# Shaping a nanobody to a Lar family protein

A tryptophan sits in one of the target's helices, its broad aromatic ring surrounded by valines, a glutamate and arginines. This mix of greasy and charged surface belongs to a Lar family restriction alleviation protein from Pseudomonadota, and the binder is a nanobody (VHH). All structures and outcomes here are computed, so experiments could tell a different story.

Target sequence: MAKYQCPVCGFPELREAPYSDGHGSFEICQCCGFQFGVSDNDCNVTFDEWKRVWVARGMPWESSDYLKPAGWNPKEQLKIAGLWDFET

Starting nanobody: QVQLQESGGGLVQAGGSLRLSCTYSGQTGPIIKLGWFRQAPGKERETVATIFTLIPDIQYADAVKGRFTISRDNAKDTVYLEMNSLKPEDTAVYYCASLVVGGGGRLPWNWGQGTQVTVSS

Predicted complex (target, then binder):
Amino acid sequence: MAKYQCPVCGFPELREAPYSDGHGSFEICQCCGFQFGVSDNDCNVTFDEWKRVWVARGMPWESSDYLKPAGWNPKEQLKIAGLWDFET
Amino acid sequence: QVQLQESGGGLVQAGGSLRLSCTYSGQTGPIIKLGWFRQAPGKERETVATIFTLIPDIQYADAVKGRFTISRDNAKDTVYLEMNSLKPEDTAVYYCASLVVGGGGRLPWNWGQGTQVTVSS
């Protein structure tokens, strides 16, 4: 029942820790689409780079398999997670 | 289906210049990164230059900094590599690649078929 916060977009309900014992979970974040152990290792994209790309795309809900949570606000999600740094 | 097609390769003397082009089509979602890679005989494929499409980040391999320039033209769905001050060590097959959002986690790069660049002394 433990849930983990996505280090890219702040989504609070990852099913697995992004990394354990040096290995990515291979979970795809429902919200931003980052896949741990793949996007970073195989695609050479950092968490910050993916965040910046996702924000530039308008912070879309990426999953086709899971519904966007009611009342979801991606900017507030980033702010709560301490990941919003686009304004002065 | 995703397609990337390179052109502009050839034989050039050391110190010369070439411009590679790559047109891409059939992408299943937004492209987040485009790149040029190369593989010389007997060596592993290596990154040459990459460009993000939506943020201002560009990366170059140390061996090509100051000599090569990556750029793109969104209107033509084309990415370029301008290669100046070419050296025999730059001889390789050059590949274009794209990284696309959405379900590409198992196959993170989509590759072109490559174009040969040969730099003679």

Numbering runs sequentially along each chain rather than following an antibody scheme. Substitutions are always in the binder, and each candidate is built on and compared with the current lead, initially the starting nanobody.

## CDR1 and CDR2 along the helix

The first candidate combines p.Leu54Gly, p.Ile55Gly and p.Arg106Asp and is predicted to bind far worse. In the lead, binder Leu54 rests against target Arg57, Ile55 lies across target Glu49, Arg52 and Val53, and Arg106 only grazes target Gln35. Glycines remove that packing surface and loosen the loop, which may be why no reliable pose emerges.

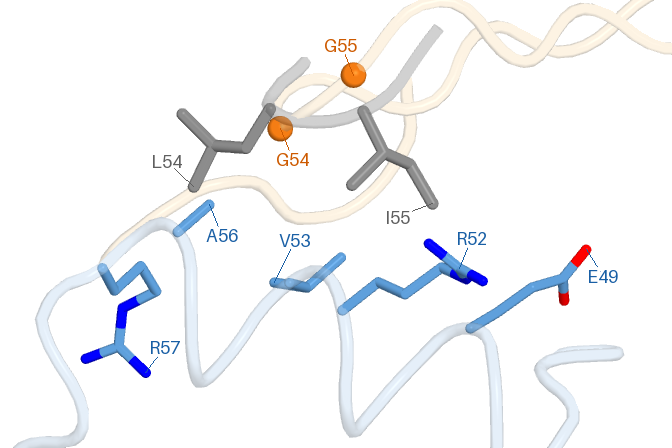
Substitutions p.Ile55Gly and p.Leu54Gly overlaid on the lead's pose near target Glu49, Arg52, Val53 and Arg57, with old side chains gray, new ones orange and target residues blue. Only one of the repeated predictions is pictured each time, with dashes for its possible hydrogen bonds; some don't hold up in repeat predictions, and the text doesn't count them.

Pairing p.Lys33Phe with p.Gly105Met is expected to hurt badly. Binder Lys33 hydrogen-bonds to the backbone of target Asn44, which a phenylalanine side chain cannot do, while Gly105 only brushes target Gln35. The candidate's placement is too uncertain to read new contacts.

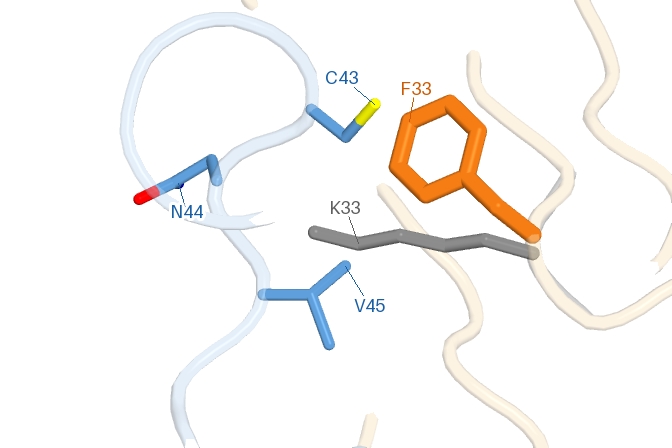
Substitution p.Lys33Phe overlaid on the lead's pose beside target Cys43, Asn44 and Val45.

With p.Ile32Leu and p.Ile55Thr, the nanobody scores far below the lead. Binder Ile32 normally nestles against target Trp50 and Val53, and Ile55 also covers Val53. Leucine moves a branch and threonine is smaller and more polar, so either might spoil the fit, though no dependable complex is available to check.

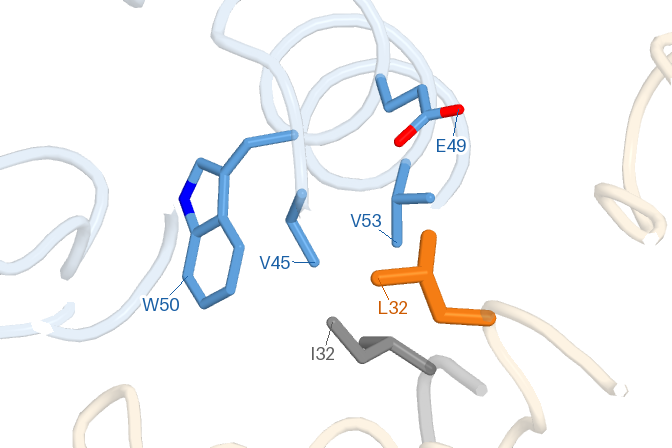
Substitution p.Ile32Leu near target Trp50 and Val53.

A candidate carrying p.Ile55Leu, p.Asp57Thr and p.Leu99Ile is predicted to bind much worse. Threonine removes the negative charge of binder Asp57 near target Glu49, while the other substitutions reshape side chains lying against the helix and target Cys43. No convincing pose results, hinting that shape matters as well as hydrophobicity.

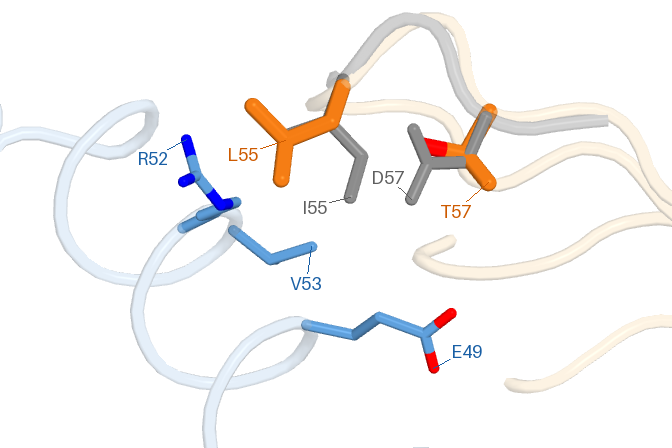
Substitutions p.Ile55Leu and p.Asp57Thr overlaid on the lead's pose by target Glu49, Arg52 and Val53.

## Around target Arg57 and Glu62

Together, p.Pro30Glu and p.Gly102Arg are expected to help. Binder Pro30 skims target Arg57, whereas Glu30 holds no steady contact here. Arg102 just reaches target Glu62, where glycine had no lasting contact. Both new charges complement nearby target charges, but such faint contacts do not explain the gain. This becomes the current lead.

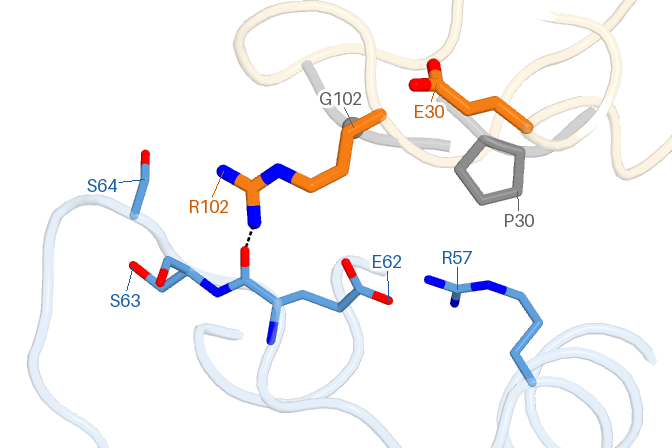
Substitutions p.Gly102Arg and p.Pro30Glu with target Arg57 and Glu62.

## The helix face and the Asn44 loop

The combination of p.Phe52His, p.Arg102Pro and p.Gly105Asn scores far below the current lead. Binder Phe52 sits against target Val45, Glu49 and Val53, a surface that may suit polar histidine poorly. The other substitutions alter CDR3 where it lightly touches target Glu62 and Ile28. With no trustworthy pose, the cause stays open.

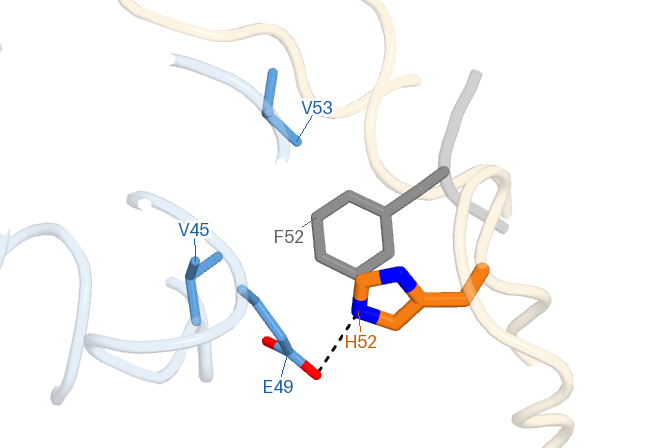
Substitution p.Phe52His beside target Val45, Glu49 and Val53.

Introducing p.Phe52Leu, p.Asp57Gly and p.Val101Phe is expected to hurt considerably. In this lead, binder Asp57 forms a salt bridge with target Arg52 despite its closeness to target Glu49. The candidate gives up that charge and the Phe52 ring, and enlarges Val101 beside target Arg57. It cannot be placed with confidence.

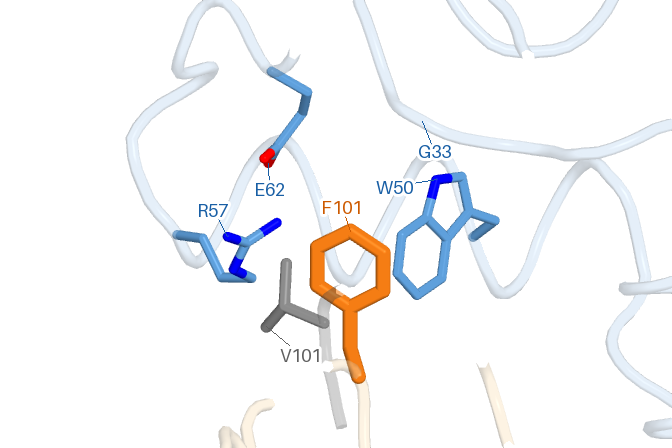
Substitution p.Val101Phe near target Trp50, Arg57 and Glu62.

With p.Lys33Arg and p.Leu107Pro, binding is predicted to be far worse. Binder Lys33 bonds to the backbone of target Cys43 and Asn44, but arginine keeps only Asn44. Binder Leu107 leans on target Trp50, whereas proline merely grazes target Cys43. Binder Phe52 also loses target Val45, and Trp109 loses its hydrogen bond to the backbone of target Asp42, suggesting that the disturbance spreads.

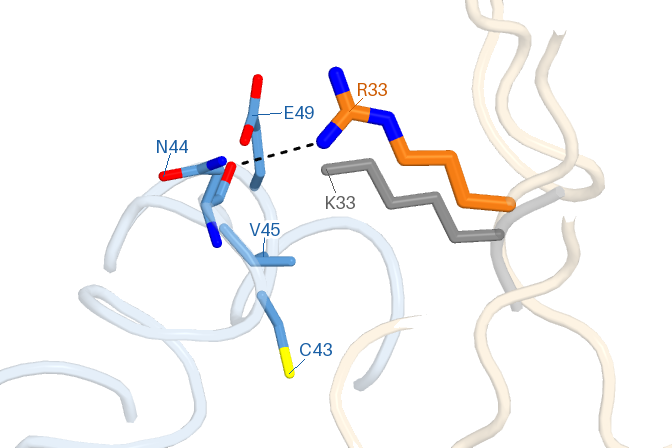
Substitution p.Lys33Arg beside target Cys43, Asn44 and Val45.

The candidate with p.Leu54Phe and p.Leu99Val scores below the lead. Binder Phe54 keeps leucine's contact with target Arg57 and adds target Val53, while Val99 still meets target Cys43. The contacts do not account for the drop, a reminder that touching more residues need not mean fitting better.

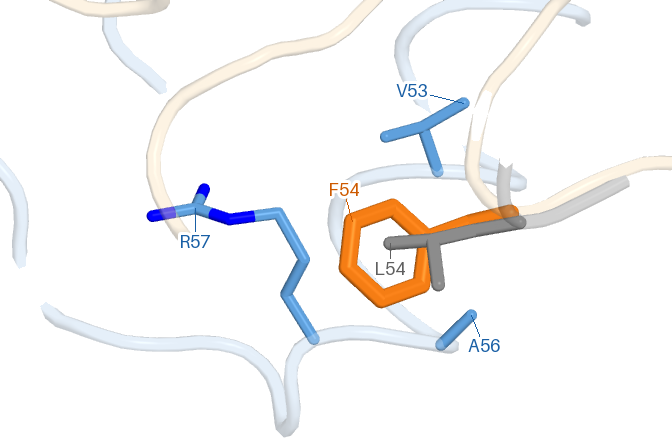
Substitution p.Leu54Phe against target Val53, Ala56 and Arg57.

Combining p.Lys33Met with p.Ile55Gln is predicted to make binding much worse. Methionine has roughly lysine's reach but no amine for the backbone of target Cys43 and Asn44, and glutamine brings a polar amide to the patch around target Val53. Either could explain the lack of a settled pose.

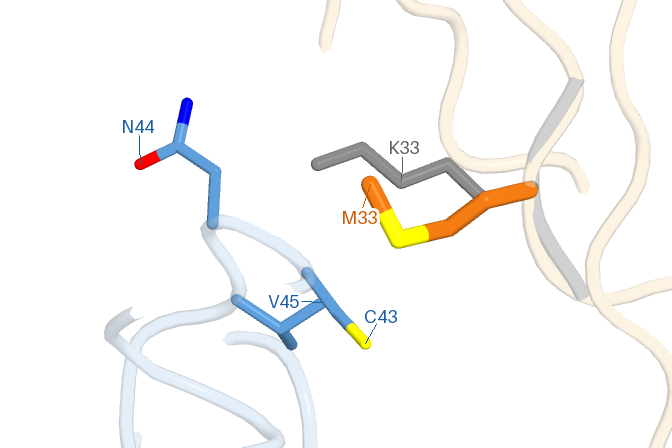
Substitution p.Lys33Met overlaid on the lead's pose near target Cys43, Asn44 and Val45.

A CDR2 bearing p.Phe52Met, p.Leu54Arg and p.Pro56Gln scores far below the lead. Methionine replaces the flat ring over target Val45 and Val53, binder Arg54 could repel target Arg57, and the loop loses a stiffening proline that brushes target Arg52. These remain possibilities, since the pose is unreliable.

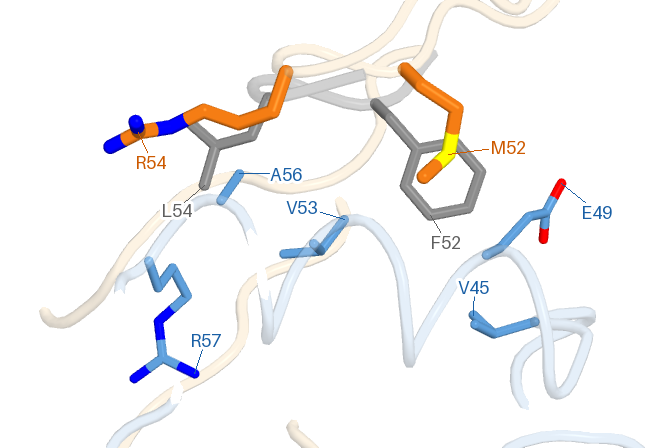
Substitutions p.Phe52Met and p.Leu54Arg near target Val45, Val53 and Arg57.

The set p.Ile55Val, p.Ile58Thr and p.Val101Leu is expected to hurt greatly. Binder Val55 keeps target Arg52 but loses Glu49 and Val53. Position 58 has no steady contact either way, and Leu101 adds target Trp50 to its contact with target Arg57. The shorter side chain at 55 is a plausible cause, though it is not tested alone.

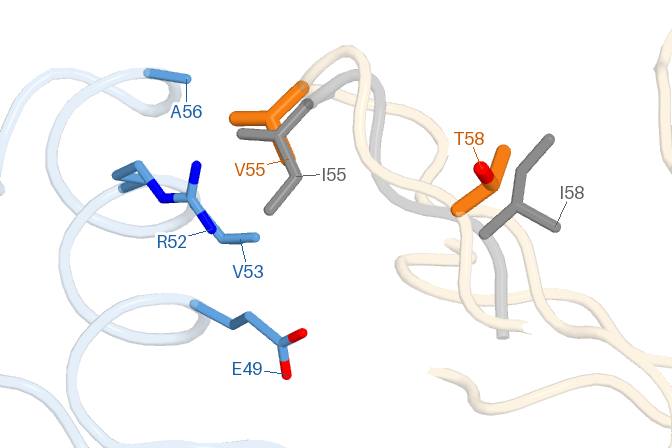
Substitutions p.Ile55Val and p.Ile58Thr near target Glu49, Arg52 and Val53.

With p.Phe52Leu, p.Ile55Glu and p.Leu107Ile, the nanobody is predicted to bind far worse. Binder positions 52 and 55 both border target Glu49 and Val53, so the candidate removes a ring there and adds a potentially repulsive acid. It also reshapes the side chain against target Trp50, and no credible pose appears.

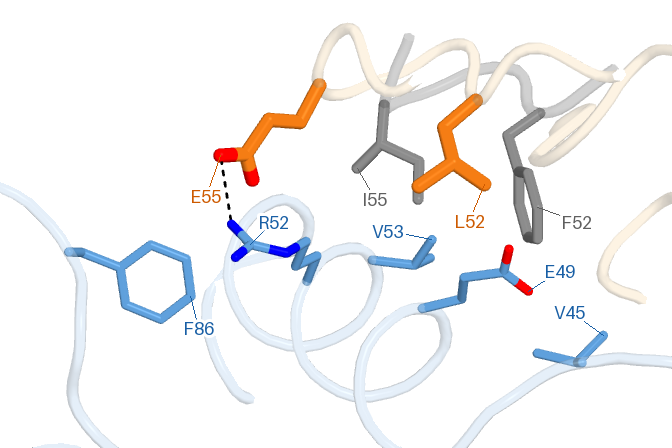
Substitutions p.Ile55Glu and p.Phe52Leu by target Val45, Glu49, Arg52 and Val53.

## CDR3 between target Trp50 and Glu62

Bringing together p.Asp57Ser, p.Val101Tyr and p.Arg102Lys is expected to help. Binder Ser57 trades aspartate's mix of attraction and repulsion for a hydrogen bond to target Glu49. Where valine touched target Arg57, Tyr101 also reaches Trp50 and Glu62, hydrogen-bonding to the latter. Lys102 gives up arginine's faint contact with Glu62, and binder Leu107 gains target Cys43. The new bonds may contribute, and the candidate becomes the current lead.

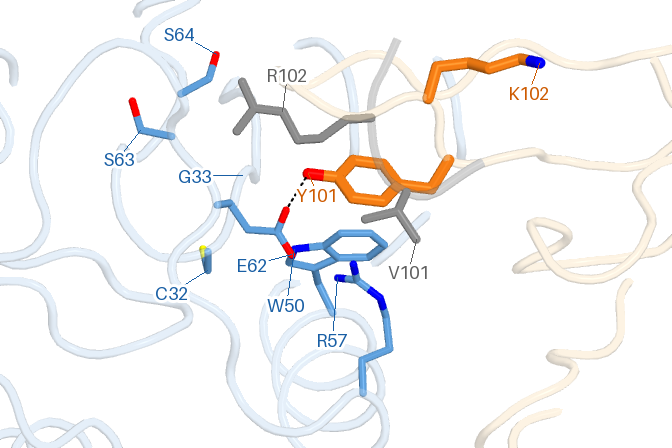
Substitutions p.Val101Tyr and p.Arg102Lys with target Trp50, Arg57 and Glu62.

The reversions p.Ser57Asp and p.Tyr101Val, joined by p.Pro108Gln, score above that lead. Binder Asp57 regains its salt bridge with target Arg52, again close to Glu49. Val101 rests on target Trp50 and Arg57, and the backbone of binder Gly105 now bonds to target Glu62. Neither proline nor glutamine at 108 holds a steady contact here, so any effect is probably indirect, perhaps through loop shape. Serine and tyrosine are evidently dispensable in this setting, and this version takes over as the current lead.

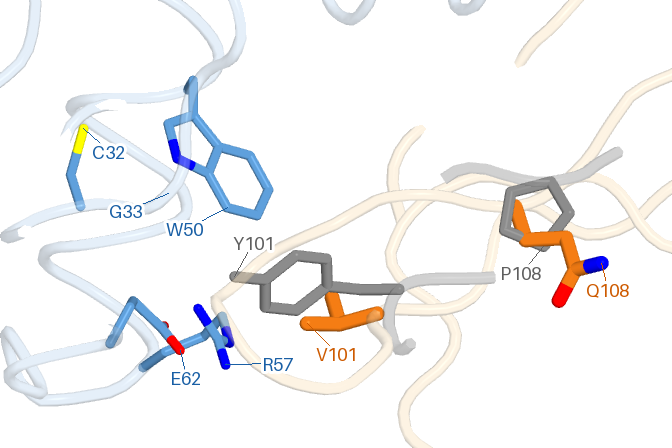
Substitutions p.Tyr101Val and p.Pro108Gln, with target Trp50, Arg57 and Glu62.

A candidate with p.Leu54Ser, p.Gly104Arg and p.Gly105Asp is predicted to bind far worse. Binder Leu54 lies against target Ala56 and Arg57, whereas serine only skims Val53 and Ala56. Arg104 loses glycine's light contacts with target Ile28, Gly33 and Glu62, and Asp105 grazes Gly33 without the backbone bond to Glu62. Binder Val101 also leaves target Arg57, so both loops appear to lose their hold.

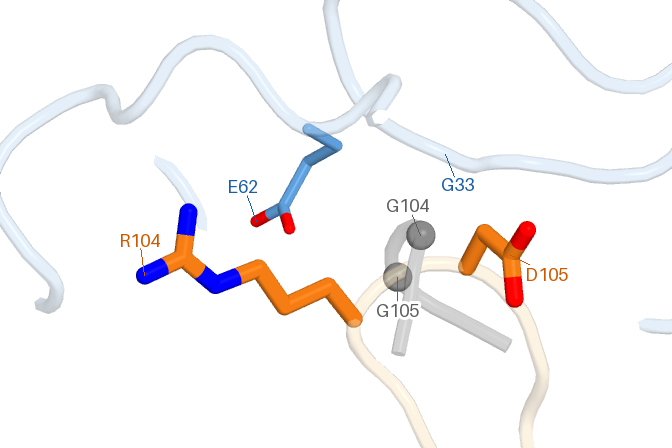
Substitutions p.Gly105Asp and p.Gly104Arg near target Gly33 and Glu62.

## The whole interface

The best design differs from the start by p.Pro30Glu, p.Arg102Lys following p.Gly102Arg, and p.Pro108Gln. It scores far above the starting nanobody, with a confidently predicted interface in which binder Glu30 now forms a salt bridge with target Arg57.

Final nanobody: QVQLQESGGGLVQAGGSLRLSCTYSGQTGEIIKLGWFRQAPGKERETVATIFTLIPDIQYADAVKGRFTISRDNAKDTVYLEMNSLKPEDTAVYYCASLVVKGGGRLQWNWGQGTQVTVSS

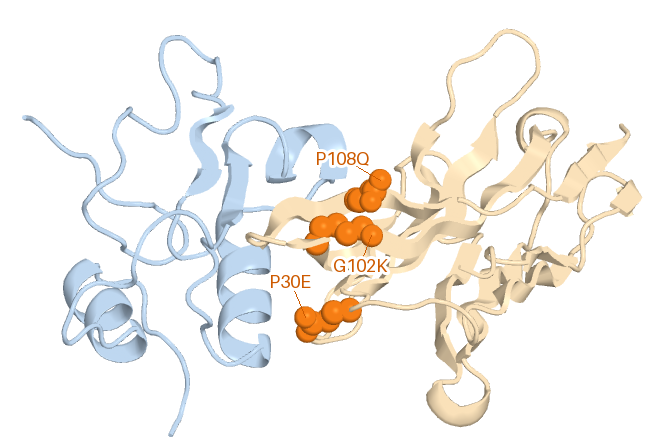
The final complex, with the target pale blue, the binder pale orange and side chains that differ from the start as orange spheres.

The predictions favor a closely fitted hydrophobic center. Binder Ile32, Val101 and Leu107 gather around target Trp50. The ring of binder Phe52 and the branched Ile55 cover target Val53 and Glu49, Leu54 meets target Ala56 and Arg57, and Leu99 rests on target Cys43. Position 101 has some latitude, since tyrosine also appears in a lead.

Around that center, they favor lysine at binder position 33 for the backbone of target Asn44, and Trp109 for the backbone of target Asp42. Binder Glu30 and Asp57 pair with the target's arginines, although serine is also workable at 57, and Gln59 bonds to target Glu49. Glycines at binder positions 104 and 105 seem to let CDR3 approach target Glu62.

Substitutions always come in groups, so individual effects remain inferences. Still, the predictions argue against replacing binder Lys33, Phe52, Leu54 or Ile55, even conservatively, and against enlarging those CDR3 glycines. They favor keeping the center intact and varying its edges, at positions such as 30, 102 and 108.